Interviewer: What is the target?

Designer: It is a TonB C-terminal domain-containing protein from Acidipila sp. EB88, possibly just one domain of it. The binder is a helical minibinder of 94 residues. Every structure and binding effect here comes from a model's assessment of the interface, and none is measured.

Interviewer: The target sequence is: MQLEQSNTAATPAPLLAVEVLSDTQGLDFNPYMKSLTTSLKPTWQDTLAKAAIPLPDFTGTAVGIRFTVKHDGSVDRLRITSPSGSVAFDRAAWNALLQSAPMPPLPAAFTAAGLELQIRFTAAARSAGSR

The starting binder is: SKLDELFKEYSKIKSYFYDKITEIYKNNGDLDDDELEKKIKKYQKEFIEKNIDLFKKYGIDTSELEKLKNVNSKKFSKFRRKVRDILEELEKNQ

The two are predicted to dock like this:
Amino acid sequence: MQLEQSNTAATPAPLLAVEVLSDTQGLDFNPYMKSLTTSLKPTWQDTLAKAAIPLPDFTGTAVGIRFTVKHDGSVDRLRITSPSGSVAFDRAAWNALLQSAPMPPLPAAFTAAGLELQIRFTAAARSAGSR
Amino acid sequence: SKLDELFKEYSKIKSYFYDKITEIYKNNGDLDDDELEKKIKKYQKEFIEKNIDLFKKYGIDTSELEKLKNVNSKKFSKFRRKVRDILEELEKNQ
């Protein structure tokens, strides 16, 4: 059995902030947004890690993407609404959305054709020794 | 109102820019990051020029924005922040 070599490289900590842009019709979308972020976060972590962005470039970096989720969970109308200034970062977030589709299906009580969301993708640099 | 017209024109500039950035990411998955950045910088420059022209049209001081008009990612982010600050201040004073 080989011993794990010392690894002091910081690992990006993916963060997602979801905003509902549609009229919610009085429904509580908090459970839906938790389900969506639980589904999306591992994919965001994976695409972010594969982008191999130098860790100092994560500070203050965020990209906003707006999109529509349909009742079957499919996504369309993806739109960059606040580019981060890092193409690799923005591309990783864009790909995470595409790879995470289909999203969890919308609540049946929601009567509009789709739910418009905006997600702010961020990452914090995690130093060695963080959890 | 005059302020409403400004916000409508700004929304068109922003929408056009975000549509073009979106098209670039949608259609150019095979380009490396440097080539993609070249495409994006073209529209960043246009966004900068259009916002400066818009604010001049409505008599808003653009001297701070003009200091930021040479495009690199750091200056572009500062430009966008300054535009947002100007618009928020105008909205507060409405």
């Amino acid at each position: 059995m080989q011993l794990e070599q010392s690894n002091t490289a910081a690992t990006p900590a993916p963060l997602l902030a979801v905003e509902v842009l549609s009229d919610t019709q009085g429904l509580d979308f908090n459970p839906y947004m938790k389900s969506l972020t639980t589904s999306l976060k591992p994919t965001w972590q994976d695409t972010l890690a594969k982008a191999a962005i130098p860790l100092p470039d994560f500070t203050g970096t965020a990209v906003g993407i707006r999109f529509t989720v349909k009742h079957d969970g499919s996504v369309d109308r993806l739109r960059i609404t606040s580019p981060s200034g890092s193409v690799a970062f923005d591309r990783a977030a864009w790909n995470a959305l595409l790879q995470s589709a289909p999203m969890p299906p919308l609540p049946a009580a929601f009567t509009a054709a789709g739910l418009e969301l905006q997600i702010r993708f961020t990452a914090a640099a995690r130093s060695a020794g963080s959890r | 109102s005059k302020l409403d017209e400004l916000f409508k024109e700004y929304s068109k500039i922003k929408s056009y820019f975000y549509d073009k950035i979106t098209e670039i990411y949608k259609n150019n998955g095979d380009l490396d990051d440097d080539e993609l950045e070249k495409k994006i910088k073209k529209y960043q420059k246009e966004f900068i020029e259009k916002n400066i022209d818009l604010f001049k049209k409505y008599g808003i001081d653009t001297s701070e924005l003009e200091k930021l008009k040479n495009v690199n990612s750091k200056k572009f982010s500062k430009f966008r922040r300054k535009v947002r600050d100007i618009l928020e201040e105008l909205e507060k004073n409405q």

Where do they meet?

Designer: The target offers a strand from Arg79 to Ser82, a loop from Pro83 to Ser86, and a helix bearing Val87, Asp90, Arg91 and Trp94. The binder's first helix lies along the strand and reaches Trp94, its second covers Val87, and its fourth meets the loop.

Interviewer: What happens to the starting design with F17Y/E37P?

Designer: It is predicted to bind far worse. Binder Phe17 originally grazes target Pro83, and binder Glu37 rests against target Val87. The mutant has no reliable bound arrangement to inspect. Proline lacks a backbone NH and may disrupt the second helix, though the tyrosine could also contribute.

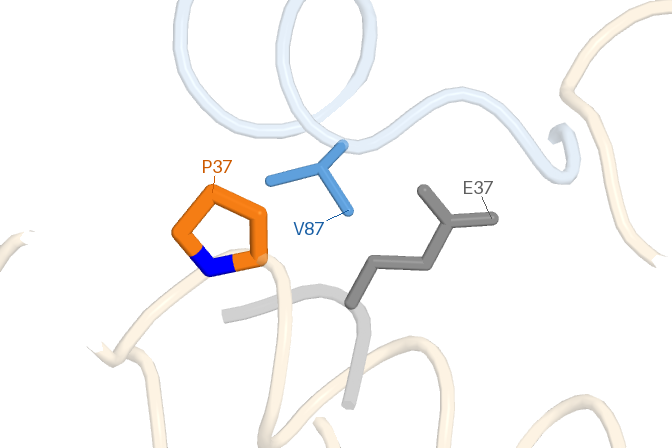
The binder's E37P is shown near target Val87, with the old side chain gray, the new one orange and target residues blue. Dashes in these pictures mark polar contacts in a single prediction; the discussion ignores those that don't recur across predictions.

Interviewer: And T22D/D53E?

Designer: That pair is computed to be strongly unfavorable, and the model cannot place the binder with confidence. Binder Thr22 normally hydrogen-bonds to the backbone of target Ile80, between Arg79 and Trp94, while binder Asp53 makes no lasting contact. I suspect a charged aspartate is costly in that sheltered spot.

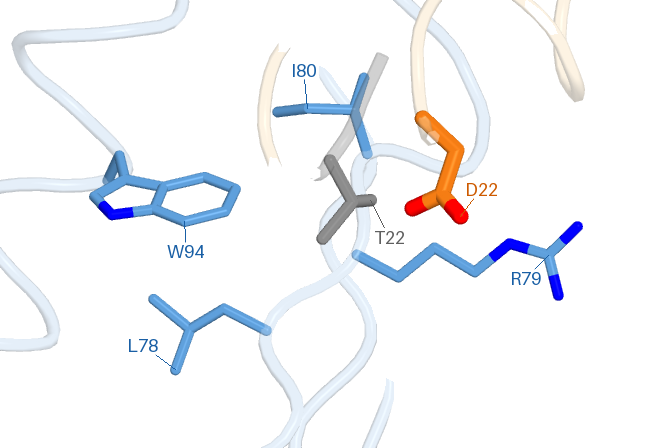
T22D is shown with target Arg79, Ile80 and Trp94.

Interviewer: How does S15E/T22Y fare?

Designer: Predicted binding is much worse, again without a trustworthy complex. Binder Ser15 starts out hydrogen-bonded to target Arg79, which a glutamate might also suit. Tyrosine, however, is probably too long to put its hydroxyl where Thr22 does. The starting sequence remains the working design.

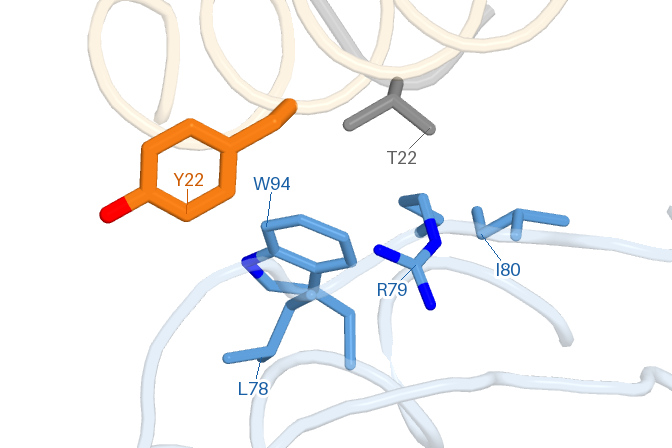
T22Y is shown with target Arg79, Ile80 and Trp94.

Interviewer: What about Y25I/Q44R?

Designer: This candidate is predicted to bind better and becomes the working design. Binder Tyr25 lies against target Ile80, Asp90, Arg91 and Trp94, and isoleucine covers similar ground, trading Arg91 for Val87. Binder Arg44 brushes target Gly85 and Val87, which glutamine does not. Binder Ile21 also gains target Pro83, so the smaller residue may let the helix settle closer.

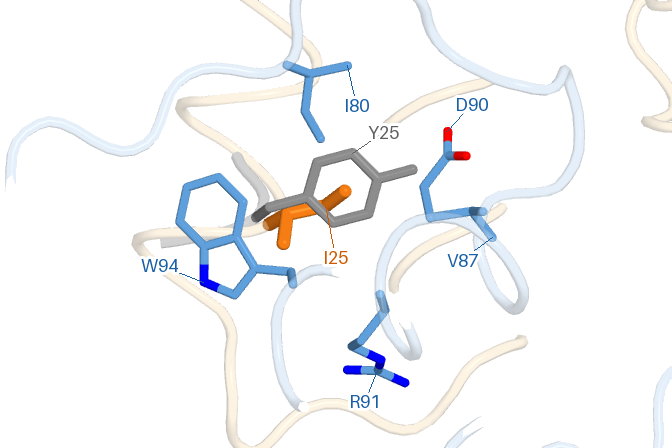
Y25I is shown with target Ile80, Val87, Asp90, Arg91 and Trp94.

Interviewer: What does Y18A/L36V do?

Designer: It is computed to be favorable, so both mutations are kept. Binder Ala18 retains the tyrosine's contacts with target Thr81 and Pro83, dropping Ser82, and binder Phe17 now leans on Pro83. Binder Val36 meets target Val87 and Arg91, as leucine does. Less bulk may allow a snugger fit, though I cannot divide the credit.

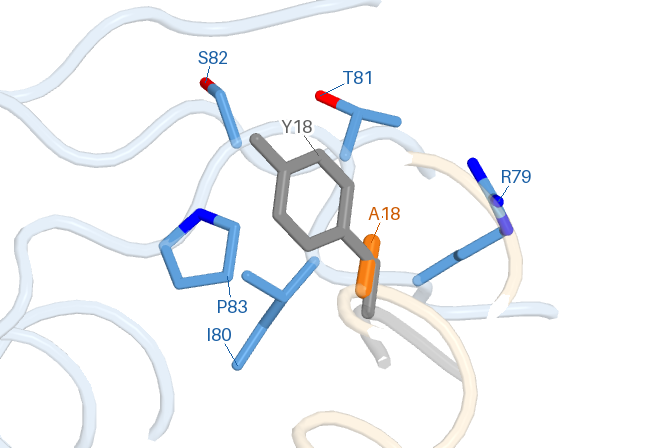
Y18A is shown with target Thr81, Ser82 and Pro83.

Interviewer: Where does S73T/R80M lead?

Designer: It is predicted to bind better and is carried forward. Binder Arg80 hydrogen-bonds to the backbone of target Pro83, whereas methionine lies across Pro83 and Gly85. A flexible, nonpolar chain plausibly suits that loop. Binder Thr73 gives up serine's faint touch on Gly85, and binder Glu37 gains a hydrogen bond to the backbone of target Val87.

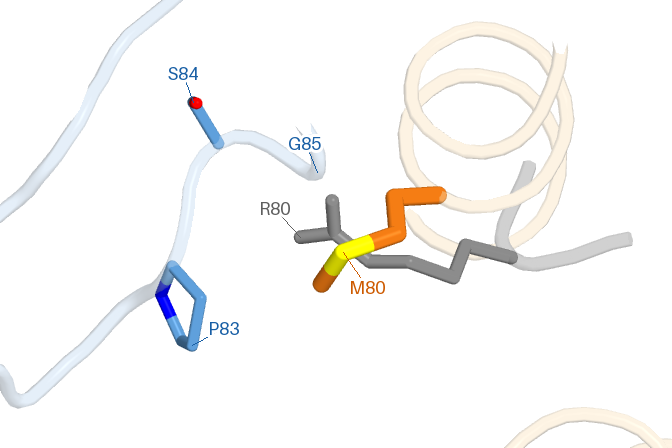
R80M is shown with target Pro83, Ser84 and Gly85.

Interviewer: What is the result of R44I/R81A?

Designer: The pair is computed to be unfavorable. Binder Arg81 hydrogen-bonds to the backbone of target Thr59, and alanine cannot reach. Position 44 only skims the target with either residue, but the bond from binder Glu37 to target Val87 disappears. Losing these polar links may explain the decline.

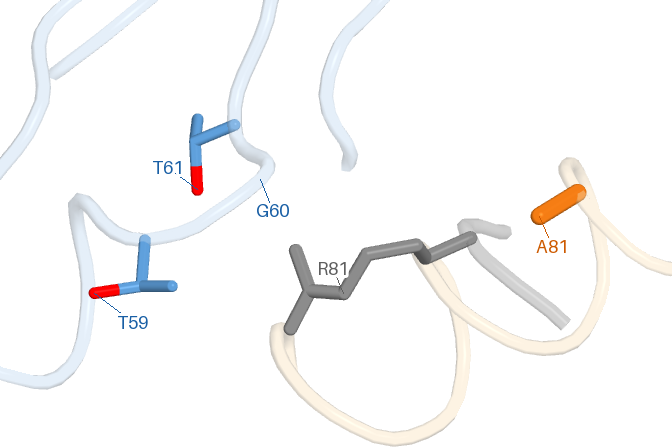
R81A is shown with target Thr59, Gly60 and Thr61.

Interviewer: How about L31I/D33E?

Designer: Predicted binding is about the same, so the working design stands. The binder's backbone at 31 and 32 stops hydrogen-bonding to target Arg91, and Glu33 loses aspartate's salt bridge to it. Meanwhile binder Ala18 and Ile25 gain contact with target Ile80, which may compensate.

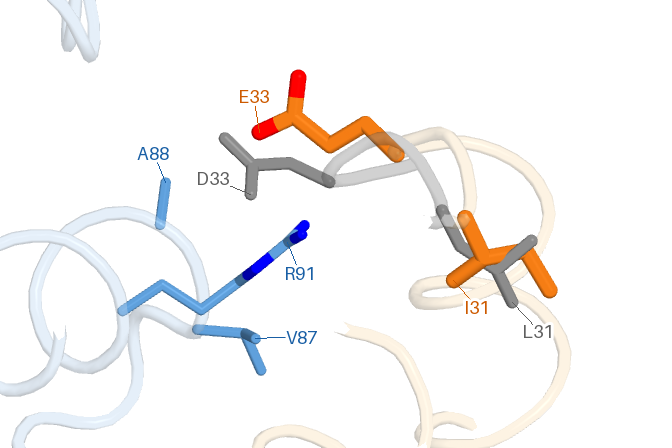
L31I and D33E are shown with target Val87, Ala88 and Arg91.

Interviewer: What comes of A18L/V36H?

Designer: It is predicted to bind far worse. Binder Leu18 keeps target Pro83 but loses Thr81, and binder Phe17 and Ile21 come away from Pro83, as though the larger side chain props the helix off. Binder His36 loses valine's nonpolar contact with target Val87 and only grazes Arg91. Either mutation could be responsible.

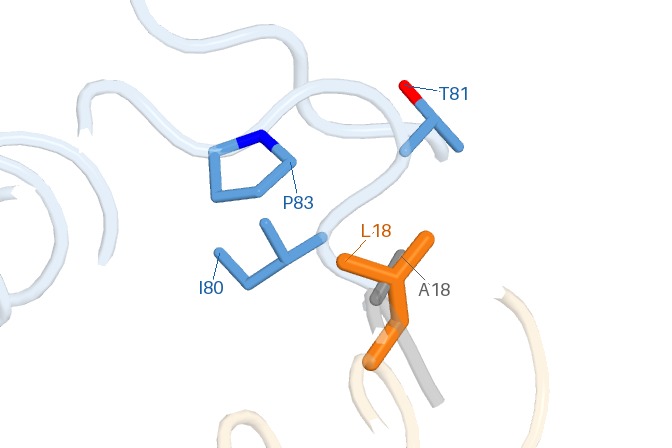
A18L is shown with target Ile80, Thr81 and Pro83.

Interviewer: And D19W/I40F?

Designer: That is computed to be neutral and is not kept. Tryptophan removes the salt bridge between binder Asp19 and target Arg79, while binder Phe40 touches target Val87 just as isoleucine does. A new salt bridge from binder Lys74 to target Asp57 may offset the loss.

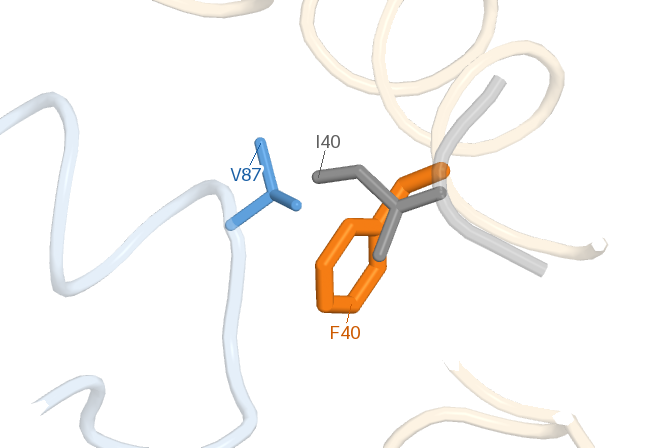
I40F is shown with target Val87.

Interviewer: What does the model make of S15Q/I25L?

Designer: It predicts little change in binding, so neither is adopted. Binder Gln15 reaches farther than serine, lying along target Arg79 and hydrogen-bonding to the Ile80 backbone. Binder Leu25 keeps target Arg91 and Trp94 and adds Asp90. But the binder's second helix loses contacts with Val87, Ala88 and Arg91, perhaps cancelling the gains.

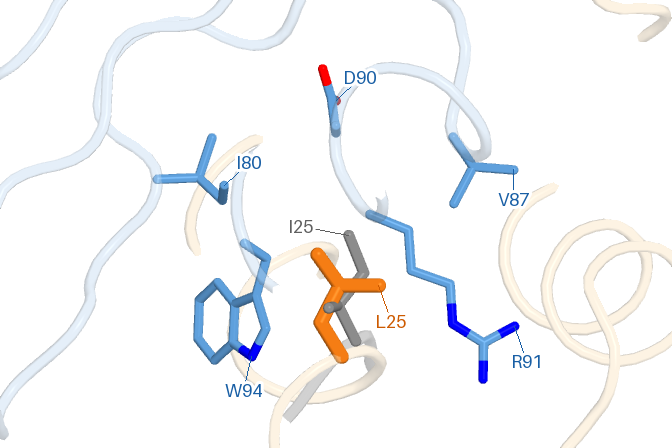
I25L is shown with target Ile80, Asp90, Arg91 and Trp94.

Interviewer: How does I21L/K26E turn out?

Designer: It is predicted to bind better and becomes the working design. Binder Ile21 touches target Pro83, while leucine, branching farther from the backbone, also reaches Ile80 and Asp90. Binder Glu26 rests on target Trp94 as lysine does. Fuller packing is a plausible cause, though the added negative charge may also suit a site containing arginines.

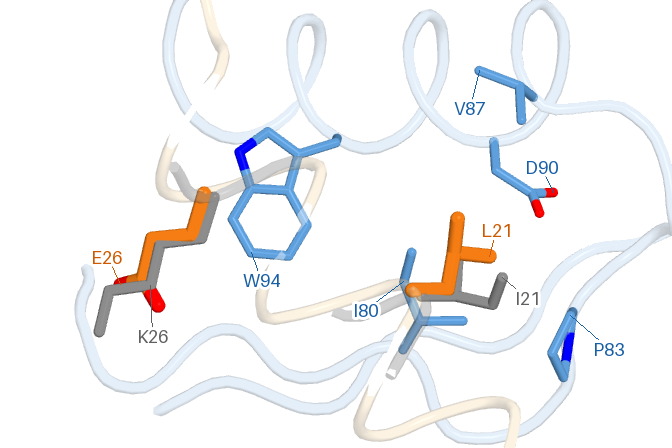
I21L and K26E are shown with target Ile80, Pro83, Asp90 and Trp94.

Interviewer: What about D19E/R81W?

Designer: The computed effect is neutral, and the working design is unchanged. Binder Glu19 keeps the charge but loses the salt bridge to target Arg79. Binder Arg81, here hydrogen-bonded to target Thr61, gives way to a tryptophan lying against Thr59 and Thr61. Surface contact can apparently stand in for that bond.

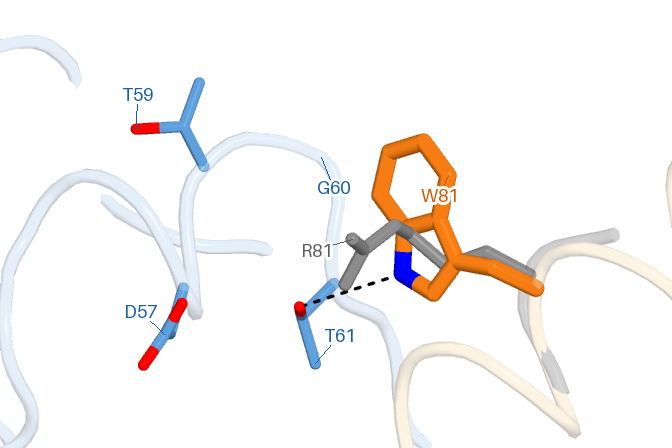
R81W is shown with target Asp57, Thr59 and Thr61.

Interviewer: What follows from A18R/E88K?

Designer: The candidate is predicted to bind worse. Binder Arg18 keeps target Thr81 and Pro83 and even adds a hydrogen bond to the Thr81 backbone, but binder Glu37 loses its bond to target Val87. Binder position 88 stays clear of the target. Bulk at 18 or the extra positive charge may outweigh the new bond.

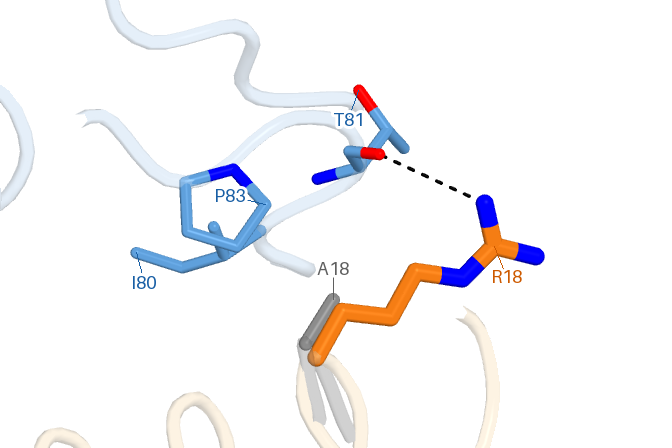
A18R is shown with target Ile80, Thr81 and Pro83.

Interviewer: And K14H/R44K?

Designer: This pair is computed to be favorable and joins the working design. Binder His14 skims target Thr81, Ser82 and Pro83, much like lysine. Binder Arg44 has no persistent contact at this stage, whereas Lys44 hydrogen-bonds to the backbone of target Gly85, and binder Ser77 shifts its bond from Gly85 to Ser84. The loop's exposed backbone may be better satisfied this way.

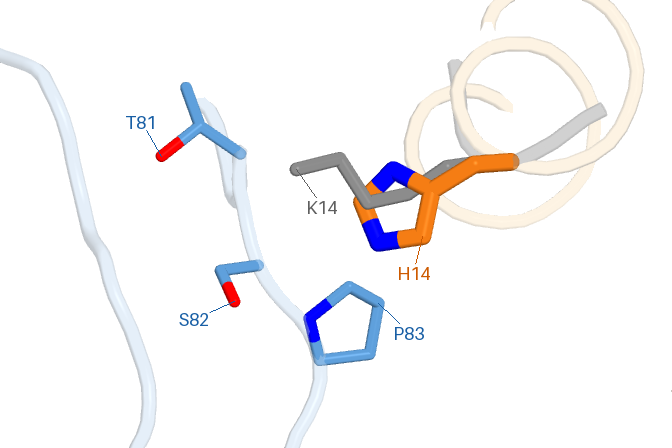
K14H is shown with target Thr81, Ser82 and Pro83.

Interviewer: What does V36A/R81Q give?

Designer: Predicted binding is worse. Binder Ala36 only brushes target Val87, which valine covers, and binder Gln81 loses arginine's hydrogen bond to target Thr61. Both side chains seem too short for their partners, and new contacts from binder Ile25 and Ile40 do not make up the difference.

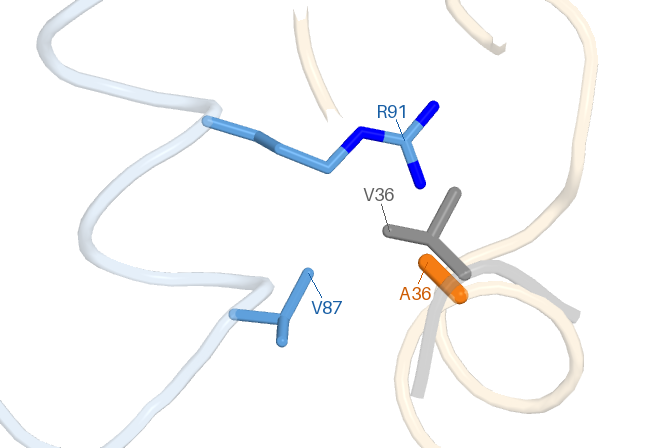
V36A is shown with target Val87 and Arg91.

Interviewer: How does D19E/F76W compare?

Designer: It is computed to be unfavorable. Binder Glu19 again loses target Arg79. Binder Trp76 keeps phenylalanine's contact with target Gly85 and adds a hydrogen bond to its backbone, but binder Lys44 loses its own bond there, and binder Thr73 leaves target Ser86. Since D19E also appears in a neutral candidate, I tentatively suspect crowding by the larger ring.

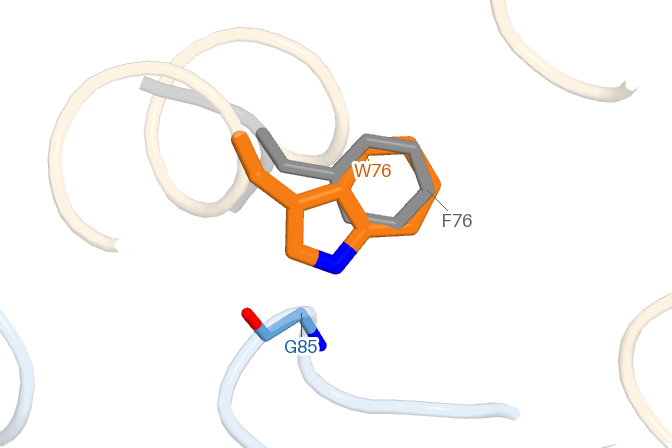
F76W is shown with target Gly85.

Interviewer: What happens with A18H/T22V?

Designer: It is predicted to bind much worse. Binder His18 still touches target Pro83. Valine has threonine's shape without its hydroxyl, and binder position 22 loses both the Ile80 backbone bond and Trp94. Binder Asp19, Leu21 and Ile25 lose target contacts too. The hydroxyl may anchor this helix, although the histidine's bulk could also dislodge it.

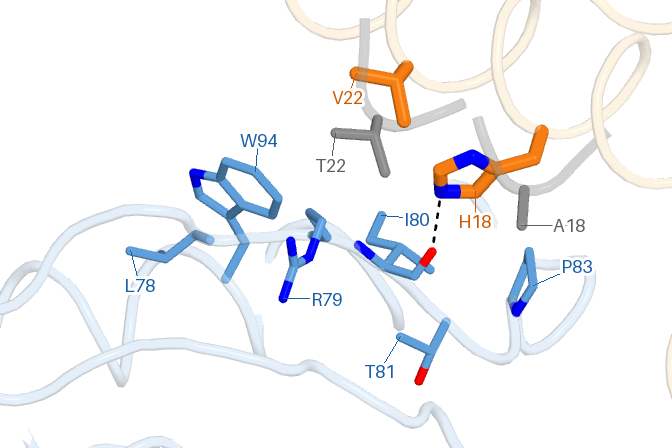
A18H and T22V are shown with target Arg79, Ile80, Pro83 and Trp94.

Interviewer: And A18Y/V71T?

Designer: That is computed to be unfavorable. The restored binder Tyr18 touches target Thr81 as well as Pro83, and binder position 71 stays off the target with either residue. The contacts do not explain the decline, though it fits a preference for a small residue at 18.

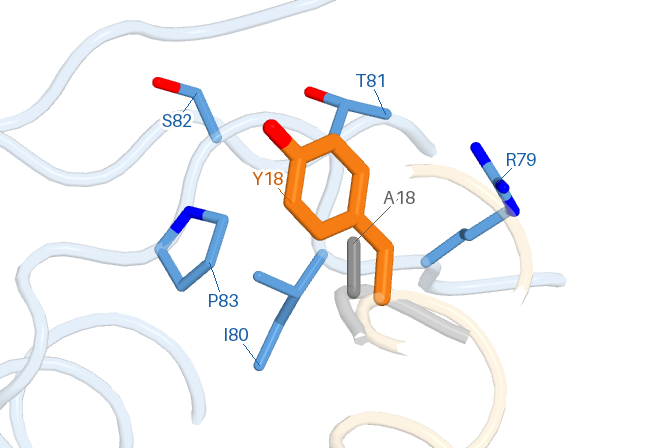
A18Y is shown with target Thr81, Ser82 and Pro83.

Interviewer: Which design is best overall?

Designer: The working design reached with K14H/R44K. Relative to the start it carries K14H/Y18A/I21L/Y25I/K26E/L36V/Q44K/S73T/R80M, and it is predicted to bind far better, with a confidently modelled interface.

Its sequence is: SKLDELFKEYSKIHSYFADKLTEIIENNGDLDDDEVEKKIKKYKKEFIEKNIDLFKKYGIDTSELEKLKNVNTKKFSKFMRKVRDILEELEKNQ

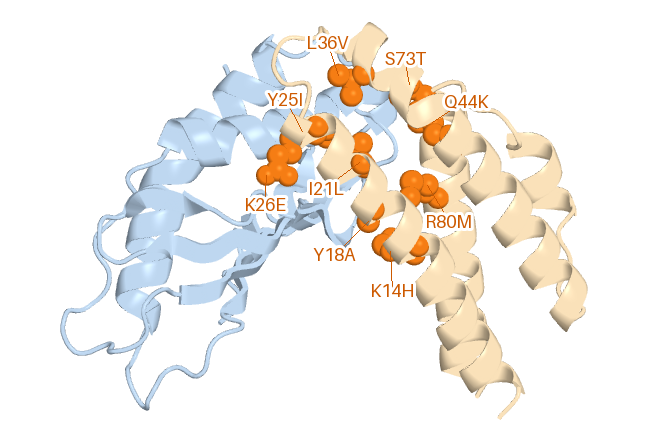
The final complex is shown with the target pale blue, the binder pale orange and side chains that differ from the start as orange spheres.

Interviewer: So what does this target want from a binder?

Designer: Mutations come in pairs, so single-position preferences are inferences. On the binder's first helix, the predictions favor Thr22 bonding to the target's Ile80 backbone, a small Ala18 beside Pro83, and aliphatic residues at 21 and 25 covering Ile80, Pro83 and Trp94. On the second, they favor a midsized nonpolar Val36 against target Val87 and Lys44 bonding to the Gly85 backbone. On the fourth, they favor Phe76 and Met80 against the target loop, with arginine or tryptophan at 81 reaching Thr61.

The salt bridges from binder Asp19 to target Arg79 and from binder Asp33 to target Arg91 seem replaceable when other contacts compensate. The predictions argue against replacing binder Thr22, enlarging Ala18, placing histidine or alanine at 36, shortening residue 81, or putting proline in the second helix.